Designing a minibinder for a TonB family protein

How does a helical binder grip a site made mostly of loops? On this TonB family protein from Gammaproteobacteria, aromatic and aliphatic side chains lie among charged residues and exposed backbone. A binder has to cover the greasy groups without leaving the polar ones stranded from water or hydrogen-bond partners.

Target sequence: MIEFLLAANLVTYLNNPKYEVESCSVTPFELVTVTDPMWPTDTFELEGEVNLRAYVDSAGTVISSDIVTSTPLRIFDRAAKRALAKWKFNKSEANERCFNVKFKFELSD

Starting binder, 70 residues: NSANDTIAELERKIAILEGKISRLVADITKLIEDGKGTPENPEYVELLESYDRVVKLYGKYVAHLKAKLQ

Folding the sequences together gives this model.
């Protein structure tokens, strides 16, 4: 039963906890392109989390981001920022939109 | 949950872990060659603990990949 549920639901995989995104205001949005972070080669950590605030222009391009929190401190920050810089959001008439983005770095079960 | 991983995701995780194993082996070997590979050296102990965790996870994902390829 469990294996069928896990194998049969691709949408569940796409909503996997690798990342979480919410608008800073309660407004709808769509992710057009999502890029996974490259795992840092200079650490033996097997888990981490980075919370960022992203600023997105009218074309849907991430123009900047700020680290809000990260655990372990600083280990995954650059990987998260580099991945987020490649994301694309839907186009909007707003010149700048704000999103809270969480990356989960998990190699362990 | 690694049970949800596709073959490609397992291969990605395995490649990452192989790189970490290679680096751990190099770091541990260096400490031993420098005469610092002792239980009293916290750097050595931490590297051994990391090695154990990484190798264990690597073996698990290799086994999962083999099962998916059968």
């Amino acid at each position: 039963m469990i294996e069928f549920l896990l194998a049969a639901n691709l949408v569940t995989y796409l909503n996997n906890p690798k990342y979480e995104v919410e608008s800073c205001s309660v407004t709808p949005f769509e992710l057009v392109t999502v890029t996974d972070p490259m795992w840092p080669t200079d650490t033996f950590e097997l888990e981490g989390e980075v919370n960022l605030r992203a600023y997105v222009d009218s074309a849907g391009t991430v123009i900047s981001s700020d680290i809000v929190t990260s655990t372990p401190l600083r280990i995954f920050d650059r990987a998260a920022k580099r991945a987020l810089a490649k994301w694309k959001f839907n186009k909007s008439e707003a010149n700048e939109r704000c999103f809270n983005v969480k990356f989960k770095f998990e190699l362990s079960d | 949950n690694s049970a949800n991983d596709t073959i490609a995701e397992l291969e990605r995780k395995i490649a990452i872990l192989e790189g970490k194993i290679s680096r751990l082996v190099a770091d541990i070997t260096k400490l031993i060659e420098d005469g610092k590979g002792t239980p009293e050296n916290p750097e050595y102990v931490e590297l051994l603990e990391s090695y154990d965790r990484v190798v264990k996870l690597y073996g698990k994902y290799v086994a999962h990949l083999k099962a998916k390829l059968q």

Every structure and outcome here is a computed prediction, and none has been tested in the laboratory.

At the start, the binder's first helix lies against target W39, F44 and L107 and hydrogen-bonds to the backbone of P40, T41 and T43. Its second helix reaches target F44 and the tail from L107 to D109. Each round mutates the best design so far.

Problem: Binder R23, in the first helix, hydrogen-bonds to the backbone of target T41 and rests against D42 and F44. What does R23D do?

Solution: It scores below the starting design, which is kept. The variant cannot be placed reliably on the target. Aspartate is probably too short to replace arginine's contacts, and it brings a negative charge toward target D42.

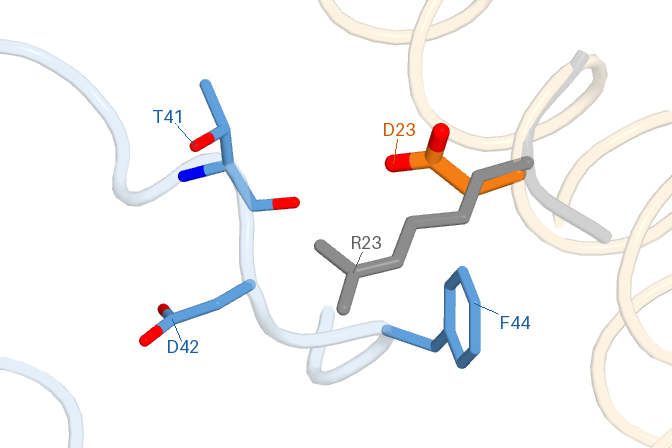
R23D laid onto the earlier pose, with the old side chain gray, the new one orange, and target T41, D42 and F44 blue. Throughout, dashed lines are the polar contacts of just the one model drawn; only those that persist from model to model count as bonds in the text.

Problem: Binder L57, in the second helix, presses against target L107 and S108. How does L57A fare?

Solution: It is expected to help, and becomes the best design so far. A57 only grazes target L46 and the tail, while binder S50 and V54 gain contact with target F44 and L46, respectively. Binder K60 loses its salt bridge to target D109, and binder Y61 its hydrogen bond to the L107 backbone. The smaller side chain may let the helix settle closer to the hydrophobic patch.

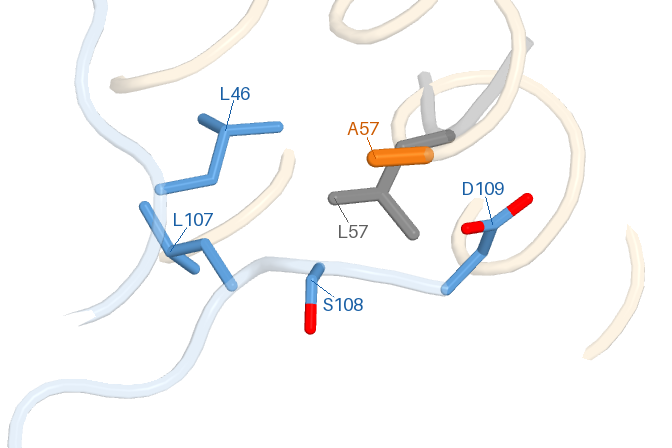
L57A with target L46, L107, S108 and D109.

Problem: Binder K60, in the second helix, still lies against target D109. What follows from K60I?

Solution: Predicted binding diminishes sharply, so lysine stays. No dependable pose emerges, but a branched hydrocarbon is plausibly a poorer neighbor for a carboxylate than a flexible, positive side chain.

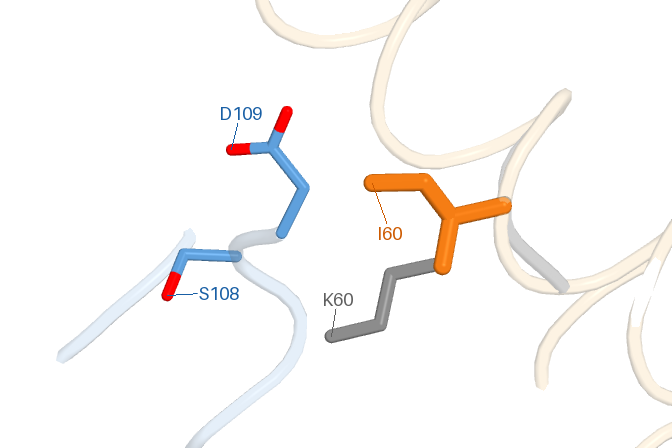
K60I laid onto the earlier pose, beside target S108 and D109.

Problem: Next along the helix, binder Y61 contacts target L107. What happens with Y61W?

Solution: The variant scores far below the best design so far and is dropped. Its placement is uncertain, though the larger indole ring may not fit beside the target's tail.

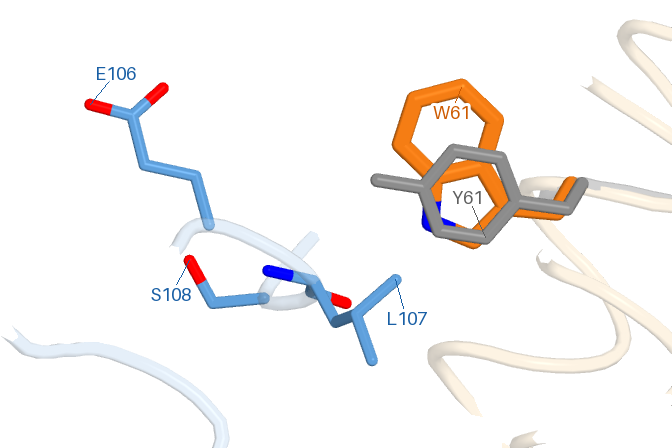
Y61W laid onto the earlier pose, with target E106, L107 and S108.

Problem: N1, in the binder's opening loop, only brushes target K18 and E106. Does N1E matter?

Solution: It is expected to hurt badly and is discarded. The variant has no trustworthy pose, and the faint contacts of N1 do not explain so large an effect.

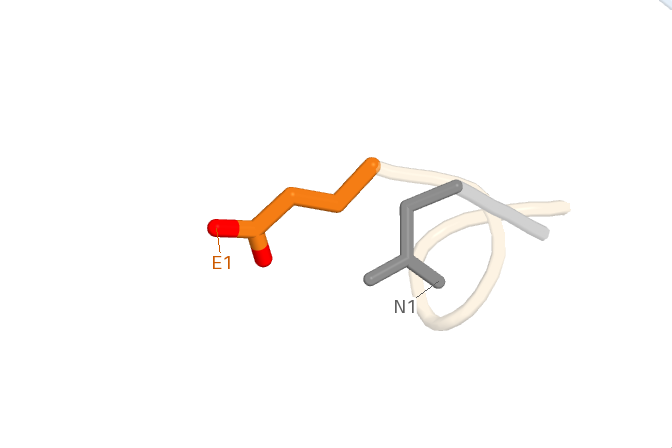
N1E laid onto the earlier pose, with no target residue close enough to draw.

Problem: Binder A57 sits just within reach of target L46, L107, S108 and D109. What does A57M bring?

Solution: A steep fall in predicted binding leaves alanine in place. The complex is no longer modelled with confidence. Since both leucine and methionine score below alanine, this position probably has little room to offer.

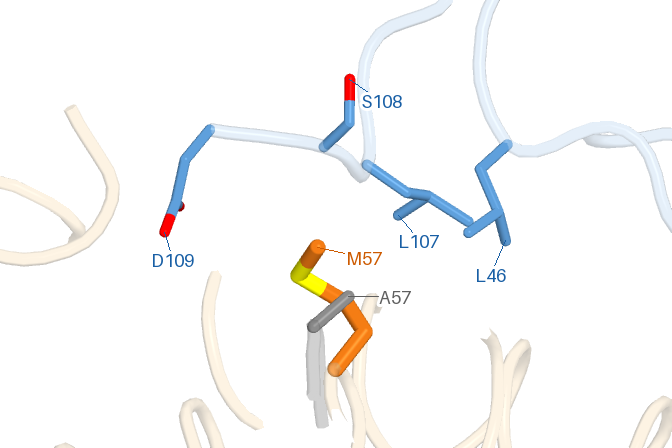
A57M with target L46, L107, S108 and D109.

Problem: Binder K20, in the first helix, leans on target W39 and hydrogen-bonds to the backbone of P40 and T43. How does K20M compare?

Solution: It is predicted to boost binding greatly, making L57A + K20M the best design so far. M20 nestles against target W39, F44 and L46, a cluster that likely suits a flexible nonpolar chain better than a charged one. Binder R23 and Y61 gain hydrogen bonds to the backbone of target T43 and L107, respectively, and binder S2 gains a backbone hydrogen bond with D109. Binder S50 and K60 lose their packing against the target.

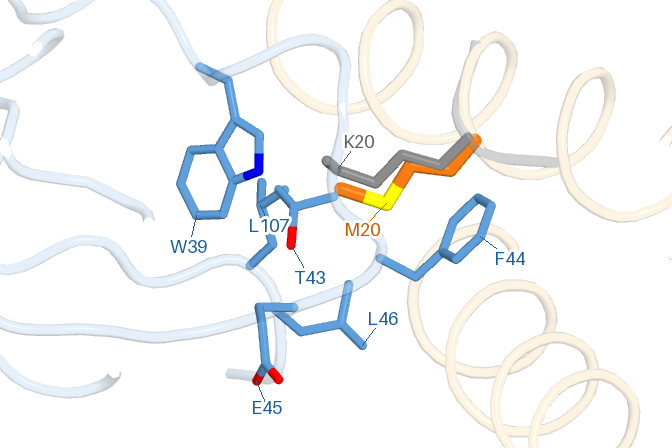
K20M, with the old binder laid onto the new pose, among target W39, T43, F44, E45, L46 and L107.

Problem: Binder S50, in the second helix, now only skims target F44. What is the effect of S50A?

Solution: The two designs score about level, and serine stays. Alanine touches F44 just as lightly, suggesting that the hydroxyl contributes little.

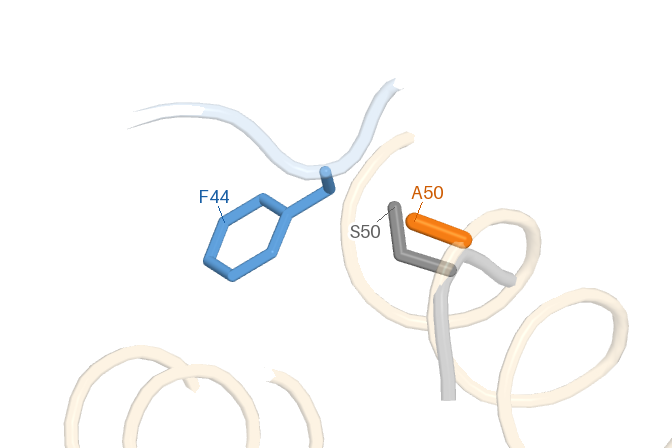
S50A beside target F44.

Problem: Binder L24, in the first helix, sits against target F44. What happens when L24G removes its side chain?

Solution: Predicted binding hardly changes, and leucine is retained. G24 has little contact with F44, but binder S50 now meets that ring, which may compensate. Binder S2 loses its backbone hydrogen bond with target D109, and binder V54 its contact with L46.

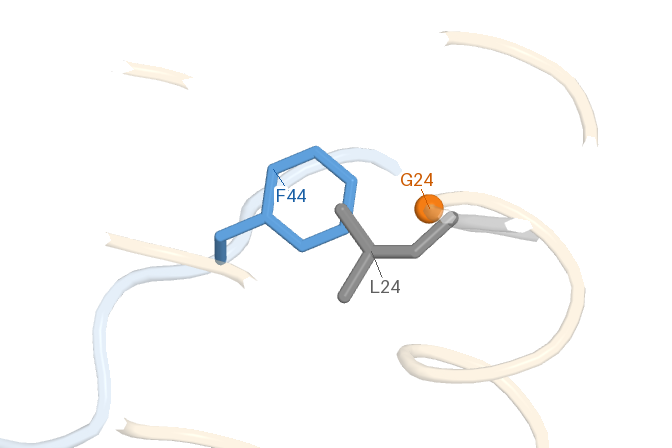
L24G beside target F44.

Problem: Binder Y61 now both rests on target L107 and hydrogen-bonds to its backbone. Where does Y61L leave the design?

Solution: It scores above the best design so far and is carried forward. L61 scarcely reaches L107, while binder N4 gains contact with target N15 and binder K13 hydrogen-bonds to the backbone of target E106. Given the tryptophan result, less bulk here may let the rest of the binder sit better.

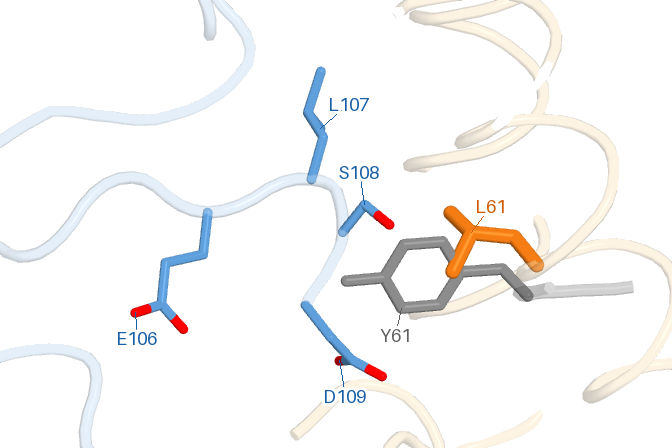
Y61L with target E106, L107, S108 and D109.

Problem: In this design, binder M20 touches target W39, F44, L46 and L107. What does M20K do?

Solution: The reversal is expected to hurt severely, so methionine remains. Lysine recovers its hydrogen bonds to the backbone of target P40 and T43, but packs only against F44. Binder N4, D5 and R23 lose their links to target N15, N16 and T43, respectively. Filling the hydrophobic cluster again appears to be worth more than lysine's hydrogen bonds.

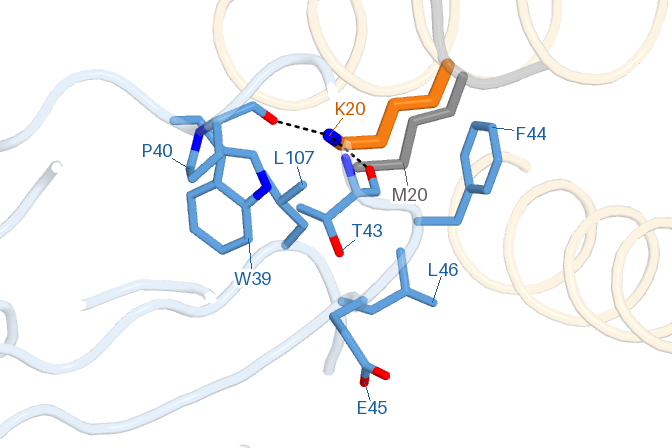
M20K among target W39, P40, T43, F44, E45, L46 and L107.

Problem: Binder N1 now lies at the fringe of target N16 and D109. How does N1S turn out?

Solution: It scores about the same and is not adopted. S1 makes a backbone hydrogen bond with target N16, while binder N4 loses contact with N15, perhaps an even trade.

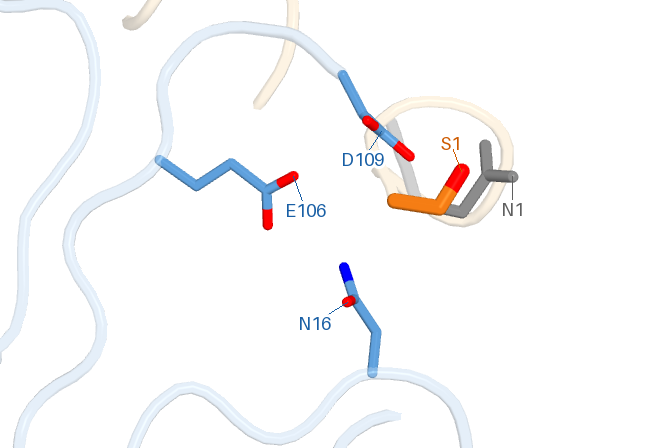
N1S with target N16, E106 and D109.

Problem: Binder D27, in the first helix, makes glancing contact with target F44. What comes of D27L?

Solution: Expected binding holds steady, so aspartate stays. L27 does pack against F44, but binder N4 and D5 lose their contacts with target N15 and N16, possibly cancelling any gain.

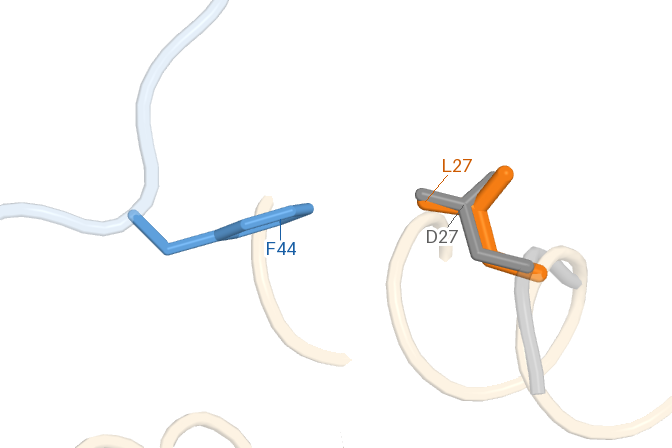
D27L beside target F44.

Problem: Binder H64, late in the second helix, just reaches target D109. Does H64Y shift the prediction?

Solution: It makes no clear difference, and histidine is kept. Y64 lies against D109 and hydrogen-bonds to it, and binder L61 meets target S108. Losses may offset this: binder S2 gives up a hydrogen bond to D109, and binder N4 and D5 let go of target N15 and N16.

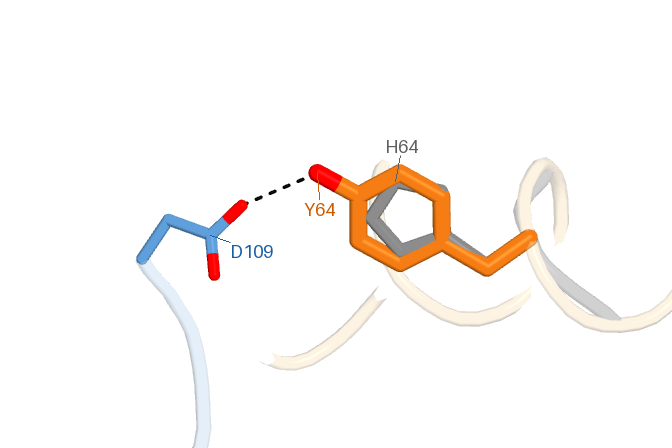
H64Y beside target D109, with the old binder laid onto the new pose.

Problem: Binder E18, in the first helix, has no lasting contact with the target. What does E18Q change?

Solution: The round ends in a near tie, and glutamate remains. Glutamine finds no steady partner either, so this charge seems unimportant to the interface.

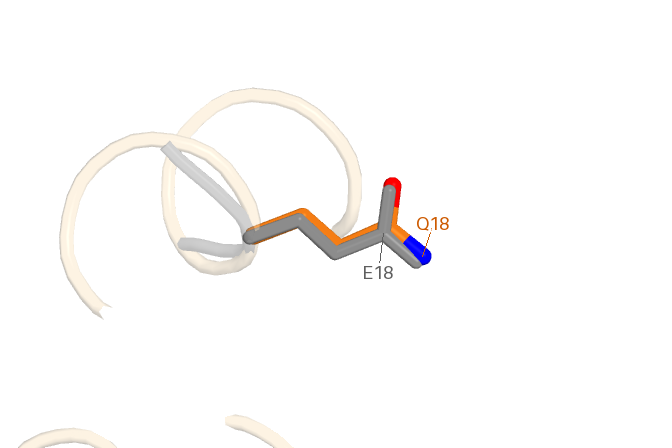
E18Q, with no target residue close enough to draw.

Problem: Binder L24 still rests on target F44. How does L24M fare?

Solution: It is predicted to diminish binding and is set aside. Methionine also lies against F44, so the contacts do not account for the difference.

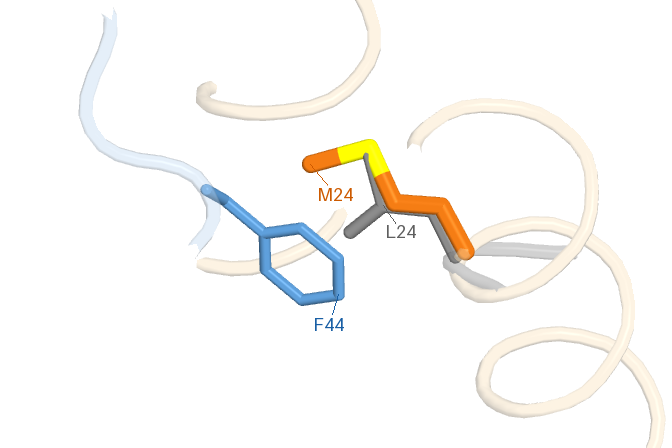
L24M beside target F44.

Problem: L24Y puts an aromatic ring where the binder's leucine meets target F44. What is the result?

Solution: This mutation scores far below the best design so far, and leucine stays. Y24 keeps the F44 contact, but binder N4 and D5 part from target N15 and N16, and binder R12 is no longer near the like charge of target K18. With glycine tolerated and methionine unfavorable, longer or bulkier side chains here may push the binder out of position.

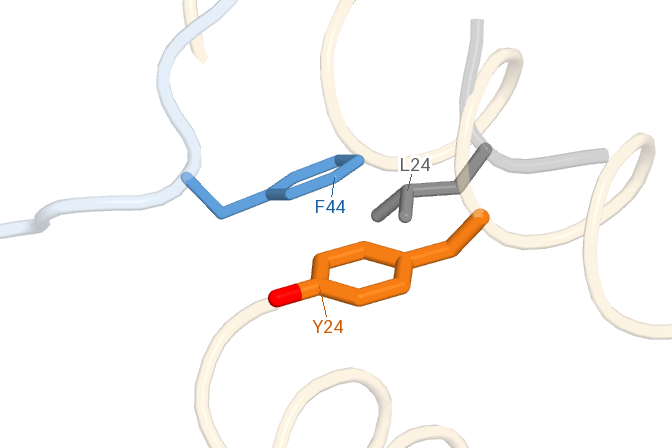
L24Y beside target F44.

The best design overall is K20M + L57A + Y61L. It scores far above the start, and its interface is predicted with confidence.

Final sequence: NSANDTIAELERKIAILEGMISRLVADITKLIEDGKGTPENPEYVELLESYDRVVKAYGKLVAHLKAKLQ

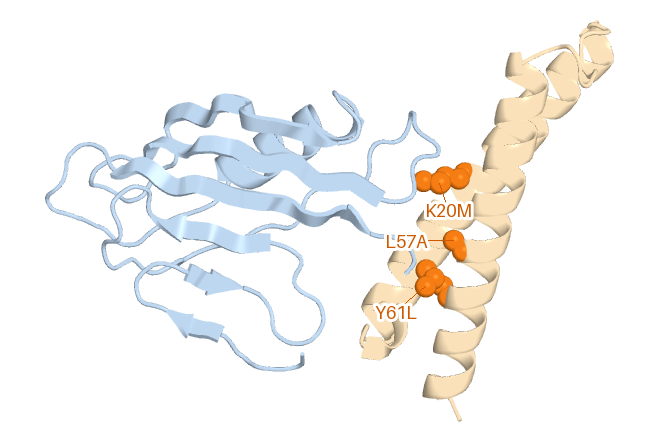
The final complex, with the target pale blue, the binder pale orange, and the side chains changed by K20M + L57A + Y61L as orange spheres.

Against this target, the predictions favor a nonpolar face on the binder's first helix. M20 is its center, touching target W39, F44, L46 and L107, with binder I16 against W39 and L107, L17 against L107, and L24 against F44. Polar contacts surround it. Binder R23 hydrogen-bonds to the backbone of target T41 and T43, and binder K13 to that of E106, while S2, N4 and D5 in the binder's opening loop engage target D109, N15 and N16, respectively.

On the second helix, the predictions favor modest bulk beside the target's tail, with alanine at binder position 57 and leucine rather than an aromatic ring at 61. They also prefer lysine to isoleucine at 60. They argue against lysine at 20, aspartate at 23, glutamate at 1, and methionine or tyrosine at 24. New contacts at the rim, from positions 1, 27 or 64, come with losses elsewhere and bring no predicted gain.